Mutations in an antibody Fv directed at ArsR1

The binder covers a mostly helical surface of ArsR1, an arsenic resistance transcriptional regulator from Clostridia, where hydrophobic side chains lie among polar and charged ones. All structures and binding changes described here are computed, not measured.

Target sequence: MDRLQELFKILADETRLRILLLLYRKELCVCEISNILQVSQPKVSRHLAKLRDLGYVRDERQGQWIFYHLRIDNQLSKEILEKIISHIQEYPAALKDLERLSEMEKNKRLCERKNL

Starting antibody Fv: VH: EVQLLESGGGLVQPGGSLRLSCAASGFTFSSYAMSWVRQAPGKGLEWVSSISDSGSTTYYADSVKGRFTISRDNSKNTLYLQMNSLRAEDTAVYYCARINLGSSSSSYPLDVWGQGTTVTVSS VL: QAVLTQPASLSASPGASASLTCTLRSGFNIDVFILYWYQQKPGSPPQYLLRYYSDLLKQQGSGVPSRFSGSKDASANAGILLISGLQSEDEADYYCMINSKGILVFGGGTKLTVL

Modelled complex:
């Protein structure tokens, strides 16, 4: 029960939910997430630290940048998040975030990745 | 073993009606949304209609809206398609397909298909 | 309305790779859709192959060989089905599909010939 309650508390925060939904699409650094969400880098960093400490994301250094990607080792958490993604079209804020990510990729405004 | 078996196809004149049935077995039918998909001879797949697991929500392609009615009877594990005001362009093989909601991850594929039943609308 | 466009045919040699494209109409973003792929052999119903949203959300259909894989080309607004190590049994029609708020949209299909 504690792990289930923890998951819903995590998902209840709009910024954390938007971060998780972006990271389902692509590994991202703090500056990219901050730009897409229109949220300050310190605030994004605090949410990522919480997600990392609870085992929902991992960080990986690639050159001068630290990239965050999803790492969900609980099957129920994984299924719930994937279910949300399957309905993503019903959530305008999430769609707008993904559109901004797509635009940044298209315009080559993403941080440089080691394996390019 | 999960199976879908369509029936009710045949030859009908334009303006006529047919009712297709799809018998489901090997799974909890009431837990799954269902679809009808058709394929005209030599053509591609065309989605026709979908229905939620309870039957409370239905969706229709514009080409059949107002003429076709999807329904289900969960006590009989059966999906239906009532087709009225049939036209020559409705000639196709009609497939019953399961929308998977209960797999290990968030998935809406048409993961199980029947063999199809042929509807021919001709004078 | 969302529209998926596929080339009508594609040929490739046994052992080679085939890359089947599925392009979403301008005004819609392939990145927000889960893209589903189906195989249909003559005289048979379609069979589910796989789905792809991202490298983190993808799923191979039951019994589908690992030489089938999905991806997306965001610059082309397209999904891609890659079939490596082509075998004669891969000769079939291939359809892509999306689910847009309960409306299922199929591509027109690509006939793959293995020569």
């Amino acid at each position: 029960m504690d792990r289930l309650q923890e998951l819903f508390k995590i998902l209840a925060d709009e910024t954390r939910l938007r971060i998780l939904l972006l990271l389902y699409r692509k590994e991202l650094c703090v500056c990219e997430i901050s730009n897409i969400l229109q949220v300050s880098q310190p605030k994004v960093s605090r949410h990522l630290a919480k997600l990392r400490d609870l085992g929902y994301v991992r960080d990986e250094r690639q050159g001068q940048w630290i990239f965050y990607h999803l790492r969900i080792d609980n099957q129920l958490s994984k299924e719930i998040l994937e279910k949300i993604i399957s309905h993503i079209q019903e959530y305008p804020a999430a769609l707008k975030d993904l559109e901004r990510l797509s635009e940044m990729e298209k315009n080559k405004r993403l941080c440089e990745r080691k394996n390019l | 073993e999960v199976q879908l078996l369509e029936s009710g196809g045949g030859l009908v004149q334009p303006g006529g009606s047919l009712r297709l049935s799809c018998a489901a077995s090997g799974f909890t039918f009431s837990s799954y949304a269902m679809s009808w998909v058709r394929q005209a001879p030599g053509k591609g797949l065309e989605w026709v209609s979908s229905i939620s697991d309870s039957g409370s929500t239905t969706y229709y392609a514009d080409s059949v809206k107002g003429r076709f009615t999807i329904s289900r009877d969960n006590s009989k594990n059966t999906l239906y398609l009532q087709m009225n005001s049939l036209r020559a362009e409705d000639t196709a093989v009609y497939y019953c397909a399961r929308i998977n909601l209960g797999s290990s991850s968030s998935s809406y594929p048409l993961d199980v298909w029947g063999q199809g039943t042929t509807v021919t609308v001709s004078s | 309305q969302a529209v998926l466009t596929q080339p009508a045919s594609l040929s490739a040699s046994p052992g080679a790779s085939a890359s089947l494209t599925c392009t979403l109409r301008s005004g819609f973003n392939i990145d927000v859709f889960i893209l589903y792929w189906y195989q249909q052999k003559p005289g048979s119903p379609p069979q589910y192959l796989l789905r792809y949203y991202s490298d983190l959300l993808k799923q191979q259909g039951s019994g589908v060989p690992s030489r089938f894989s999905g991806s997306k080309d965001a610059s082309a607004n397209a999904g891609i089905l890659l079939i490596s190590g082509l075998q004669s049994e891969d000769e079939a029609d291939y359809y892509c599909m999306i689910n847009s708020k309960g409306i299922l949209v199929f591509g027109g299909g690509t006939k793959l010939t293995v020569l």

HC and LC mark the binder's heavy and light chains, each numbered sequentially rather than by an antibody scheme. Initially, CDR-L1 lies against target Arg25, Leu95 and Leu98, CDR-L2 against Tyr24 and Ile85, CDR-L3 against Gln89, and CDR-H3 against Glu82, Ser86 and His87. Each trial modifies the incumbent, the best design so far.

For the HC Tyr108→Asn + LC Asn99→His variant, predicted binding is about unchanged. The CDR-H3 tyrosine rests on target Ser86 and His87 and hydrogen-bonds to the latter, whereas asparagine holds no steady contact. LC residue 99 bonds to target Gln89 through its backbone, and histidine preserves that bond. The tyrosine seems dispensable here, but neither mutation is kept.

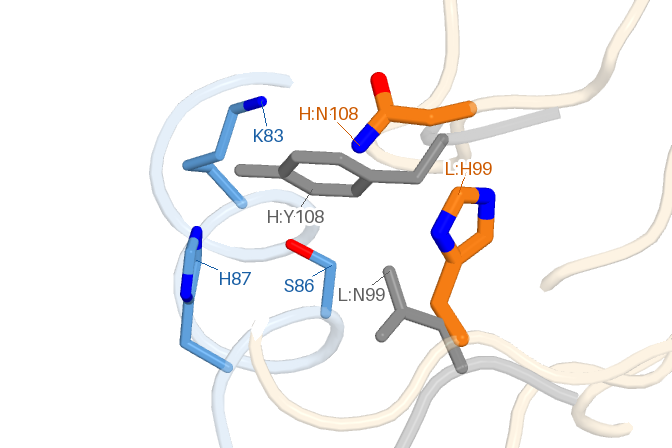
HC Tyr108→Asn + LC Asn99→His with target Lys83, Ser86 and His87, showing old side chains in gray, new ones in orange and target residues in blue. Dashes in these pictures mark polar contacts in a single prediction; only those that persist from model to model count as bonds in the text.

With HC Ser107→Thr on the binder, computed affinity roughly matches the incumbent's. Neither side chain at this CDR-H3 position steadily engages the target, so the added methyl group presumably has nothing to meet. Serine stays.

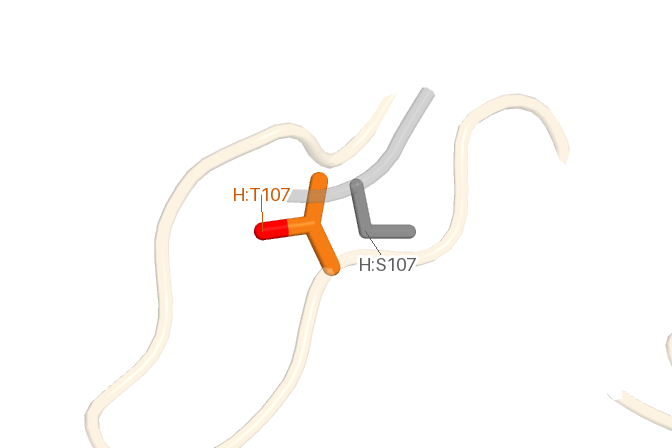
HC Ser107→Thr, with no target residue close enough to draw.

The predicted affinity conferred by LC Val32→Ser trails the incumbent's by a wide margin. This CDR-L1 valine sits against target Leu95 and Leu98, and the serine variant cannot be placed reliably. A small hydroxyl side chain is probably a poor cover for these leucines, and the mutation is dropped.

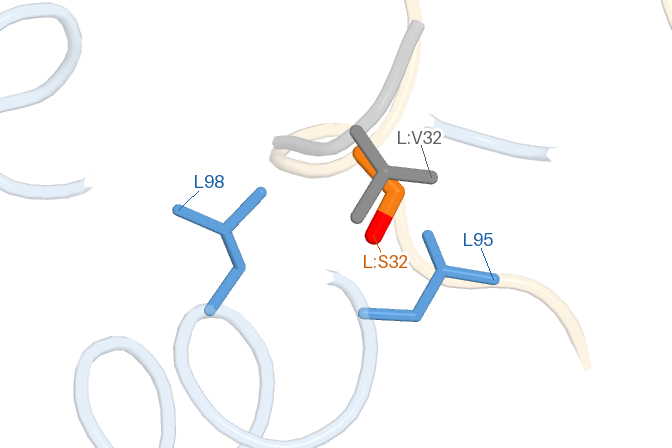
LC Val32→Ser laid onto the incumbent's pose, with target Leu95 and Leu98.

Against the target, LC Leu57→Lys makes for a much worse predicted binder. The CDR-L2 leucine contacts target Tyr24, Glu82 and Ile85, while lysine leaves the binding mode uncertain. Lysine could in principle pair with the glutamate, but the cost of burying a charge beside the other residues likely dominates. Leucine stays.

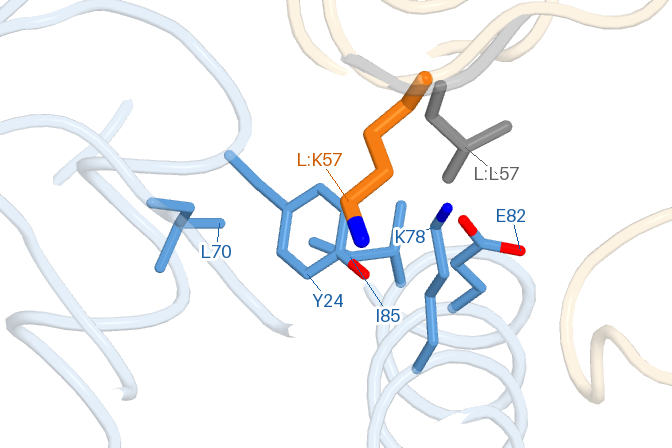
LC Leu57→Lys laid onto the incumbent's pose, with target Tyr24, Glu82 and Ile85.

For the LC Tyr53→Trp variant, binding is expected to remain about the same. The larger CDR-L2 ring retains tyrosine's contacts with target Tyr24 and Ile85 and also reaches Arg25 and Leu98. The site appears to have room for it, but the extra contact brings no evident gain, and tryptophan is not adopted.

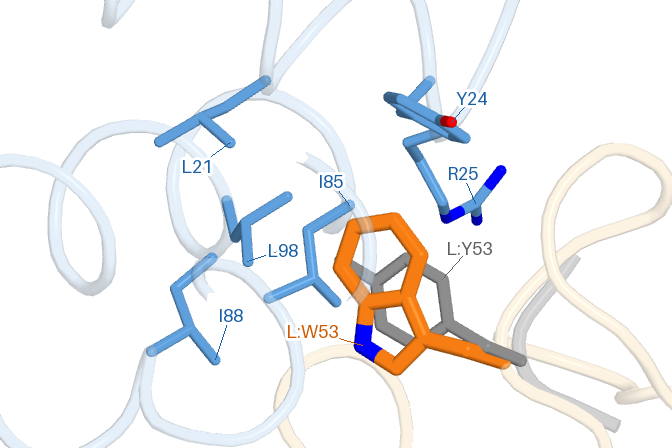
LC Tyr53→Trp with target Tyr24, Arg25, Ile85 and Leu98.

With HC Leu101→Phe, modelled affinity is about level with the incumbent's. Both residues only graze target Lys83 from CDR-H3, which suggests that the ring finds little surface to bury. The starting design remains the incumbent.

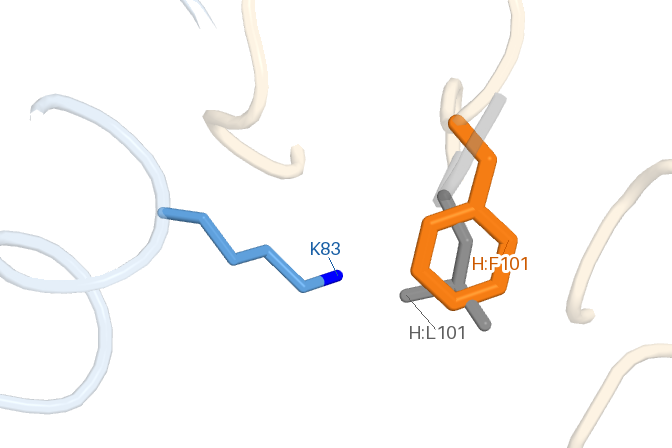
HC Leu101→Phe with target Lys83.

The computed affinity conferred by HC Ser104→Thr + LC Val32→Ser falls far below the incumbent's. HC Ser104 only brushes target Glu79, whereas LC Val32 covers target Leu95 and Leu98. The variant has no dependable pose and is discarded. The LC mutation causes a large loss alone, so this trial says little about the threonine.

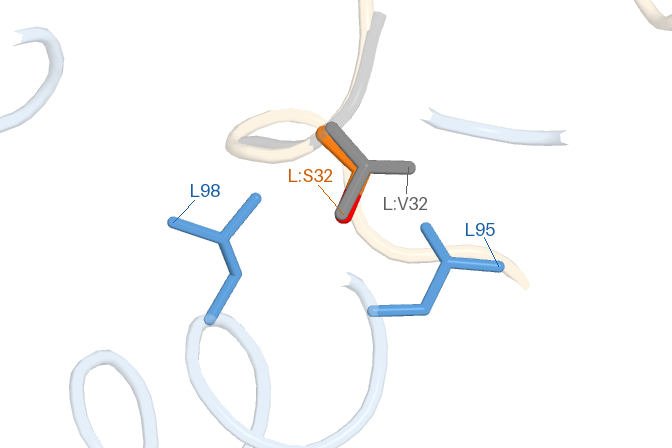
LC Val32→Ser in the double variant, laid onto the incumbent's pose, with target Leu95 and Leu98.

LC Leu56→Met + LC Ser100→Tyr makes for a better predicted binder. Methionine in CDR-L2 lies against target Tyr24, as leucine does. In CDR-L3, tyrosine packs against target Gln89, which serine hardly reaches, and the LC Val32 backbone gains a hydrogen bond to that glutamine. Closer engagement of Gln89 may explain the gain, although neither mutation is tested alone. Both enter the incumbent.

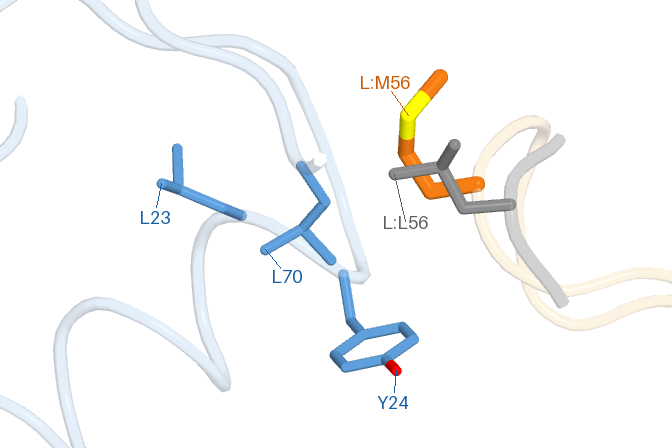
LC Leu56→Met with target Leu23, Tyr24 and Leu70.

For the HC Ser103→Ala + LC Val32→Ile + LC Leu57→Phe variant, predicted binding improves. The CDR-H3 alanine lightly touches target Lys83, where serine has no stable contact. Isoleucine keeps the backbone bond to target Gln89 and the packing against Leu95 and Leu98, and phenylalanine keeps leucine's partners, target Tyr24, Glu82 and Ile85. Larger nonpolar side chains may fill these sites more fully, but the contributions cannot be separated. All three are carried forward.

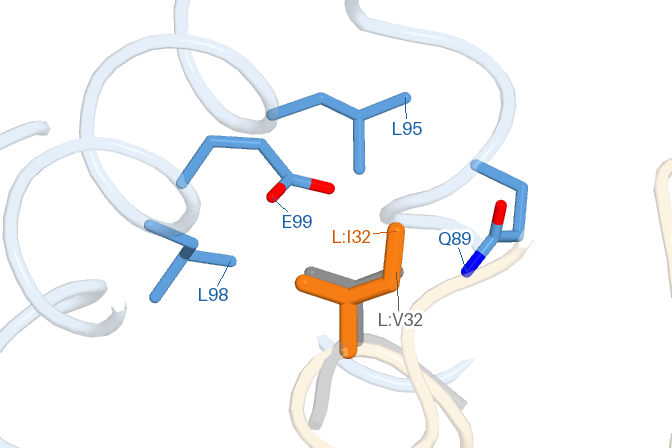
LC Val32→Ile with target Gln89, Leu95, Leu98 and Glu99.

With HC Leu101→Ile + HC Gly102→Ser + LC Phe57→Pro, computed affinity drops sharply relative to the incumbent. Beforehand, the HC Leu101 backbone hydrogen-bonds to target Lys83, HC Gly102 skims that lysine, and LC Phe57 covers target Tyr24, Glu82 and Ile85. Afterwards, no trustworthy pose emerges. Proline removes the aromatic ring and may distort CDR-L2, while the HC changes may constrain CDR-H3. None is kept.

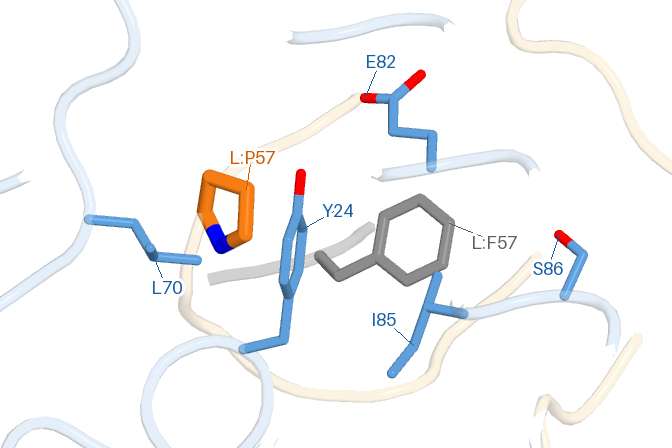
LC Phe57→Pro laid onto the incumbent's pose, with target Tyr24, Glu82 and Ile85.

The predicted affinity conferred by LC Ile32→Asn lags far behind the incumbent's. Isoleucine covers target Leu95 and Leu98 and bonds through its backbone to Gln89; the asparagine variant cannot be positioned with confidence. Asparagine is closer in size to isoleucine than serine is, so polarity is the likely shared problem. Isoleucine stays.

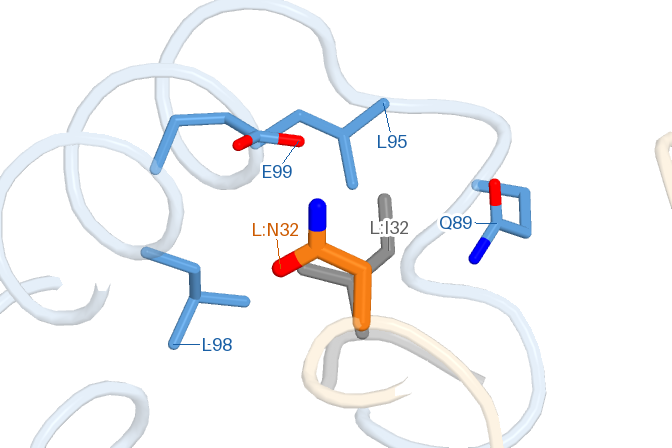
LC Ile32→Asn laid onto the incumbent's pose, with target Gln89, Leu95, Leu98 and Glu99.

LC Phe33→His makes for an essentially unchanged binder in the prediction. Phenylalanine in CDR-L1 rests on target Gln89, which histidine scarcely meets, and LC Tyr53 also loses its packing against target Tyr24. The contacts do not explain why these losses cost so little. The incumbent stands.

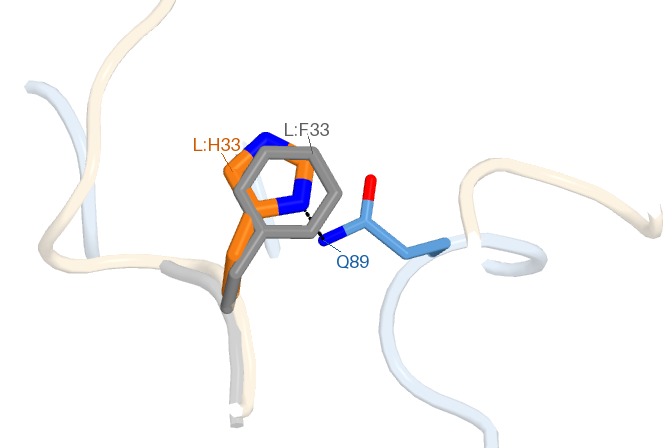
LC Phe33→His with target Gln89.

For the HC Tyr108→Asn + LC Tyr53→His variant, predicted binding deteriorates greatly. In the incumbent, HC Tyr108 contacts target Ser86, and LC Tyr53 contacts target Tyr24, Arg25 and Ile85. The variant's placement is unreliable. Because the HC mutation is tolerated in the first trial, suspicion falls on the smaller, more polar histidine, though the backgrounds differ. Both mutations are dropped.

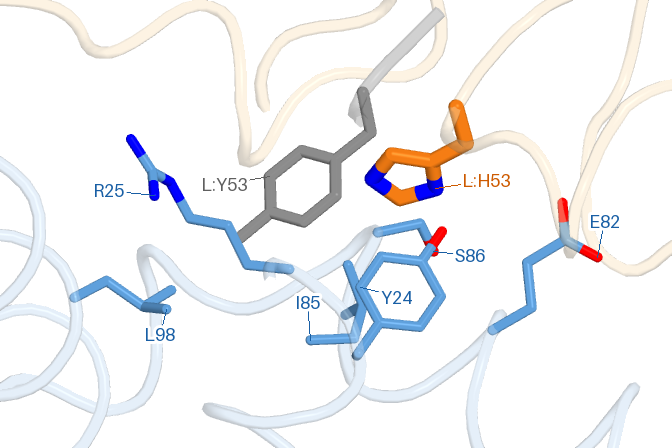
LC Tyr53→His with target Tyr24, Arg25 and Ile85.

With HC Ala103→Glu + LC Lys101→Thr, modelled affinity decreases steeply. The alanine just reaches target Lys83, and the CDR-L3 lysine lies against target Gln89; the variant yields no credible complex. Glutamate may be repelled by target Glu79 and Glu82, or threonine may be too short to replace lysine. Neither is retained.

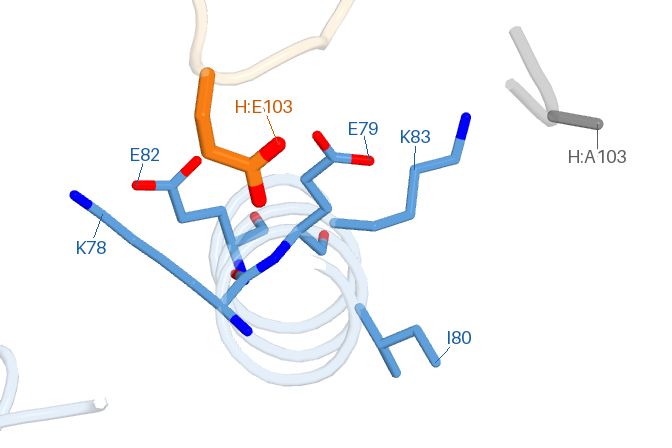
HC Ala103→Glu laid onto the incumbent's pose, with target Glu79, Glu82 and Lys83.

The predicted affinity conferred by LC Asn99→Leu exceeds the incumbent's. Both CDR-L3 residues make only marginal contact with target Gln89, but the HC Leu101 backbone gains a hydrogen bond to target Ser86. The effect is probably indirect, perhaps through loop packing that the more polar histidine of the first trial does not supply. Leucine is kept.

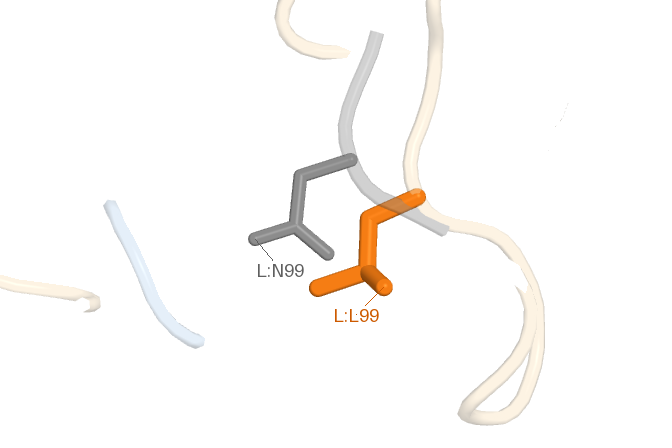
LC Asn99→Leu, with no target residue close enough to draw.

The best design carries HC Ser103→Ala + LC Val32→Ile + LC Leu56→Met + LC Leu57→Phe + LC Asn99→Leu + LC Ser100→Tyr. It is predicted to bind far better than the start, with a confidently modelled interface.

Final sequence: VH: EVQLLESGGGLVQPGGSLRLSCAASGFTFSSYAMSWVRQAPGKGLEWVSSISDSGSTTYYADSVKGRFTISRDNSKNTLYLQMNSLRAEDTAVYYCARINLGASSSSYPLDVWGQGTTVTVSS VL: QAVLTQPASLSASPGASASLTCTLRSGFNIDIFILYWYQQKPGSPPQYLLRYYSDMFKQQGSGVPSRFSGSKDASANAGILLISGLQSEDEADYYCMILYKGILVFGGGTKLTVL

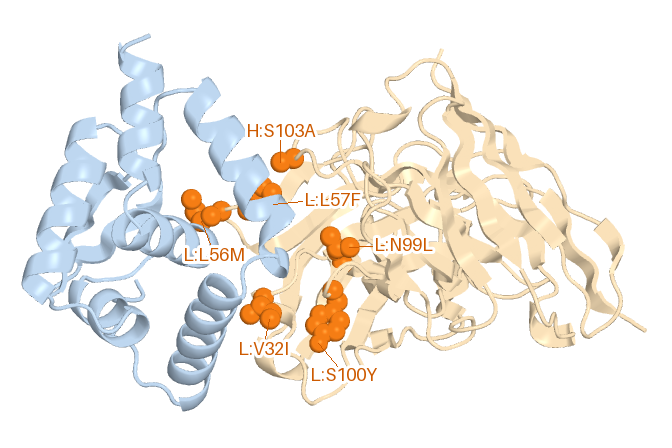
The final complex, with the target pale blue, the binder pale orange and side chains that differ from the start as orange spheres.

The predictions favor an interface carried mainly by CDR-L1 and CDR-L2. LC position 32 suits valine or isoleucine over target Leu95 and Leu98. Around target Tyr24 and Ile85, LC 57 suits leucine or phenylalanine and LC 53 a large aromatic ring, with LC Met56 alongside on target Tyr24 and Leu70. Polar contacts, untested by mutation, border these patches: LC Asp31 forms a salt bridge with target Arg25, LC Asn29 and Asp31 hydrogen-bond to target Ser102, and LC Ser54 bonds to the target Tyr24 backbone. Leucine is favored at LC 99 despite little direct contact.

The clearest things to avoid are polar side chains at LC 32 and lysine at LC 57. Proline at LC 57, histidine at LC 53 and glutamate at HC 103 also appear disfavored, though only on the evidence of combined mutations.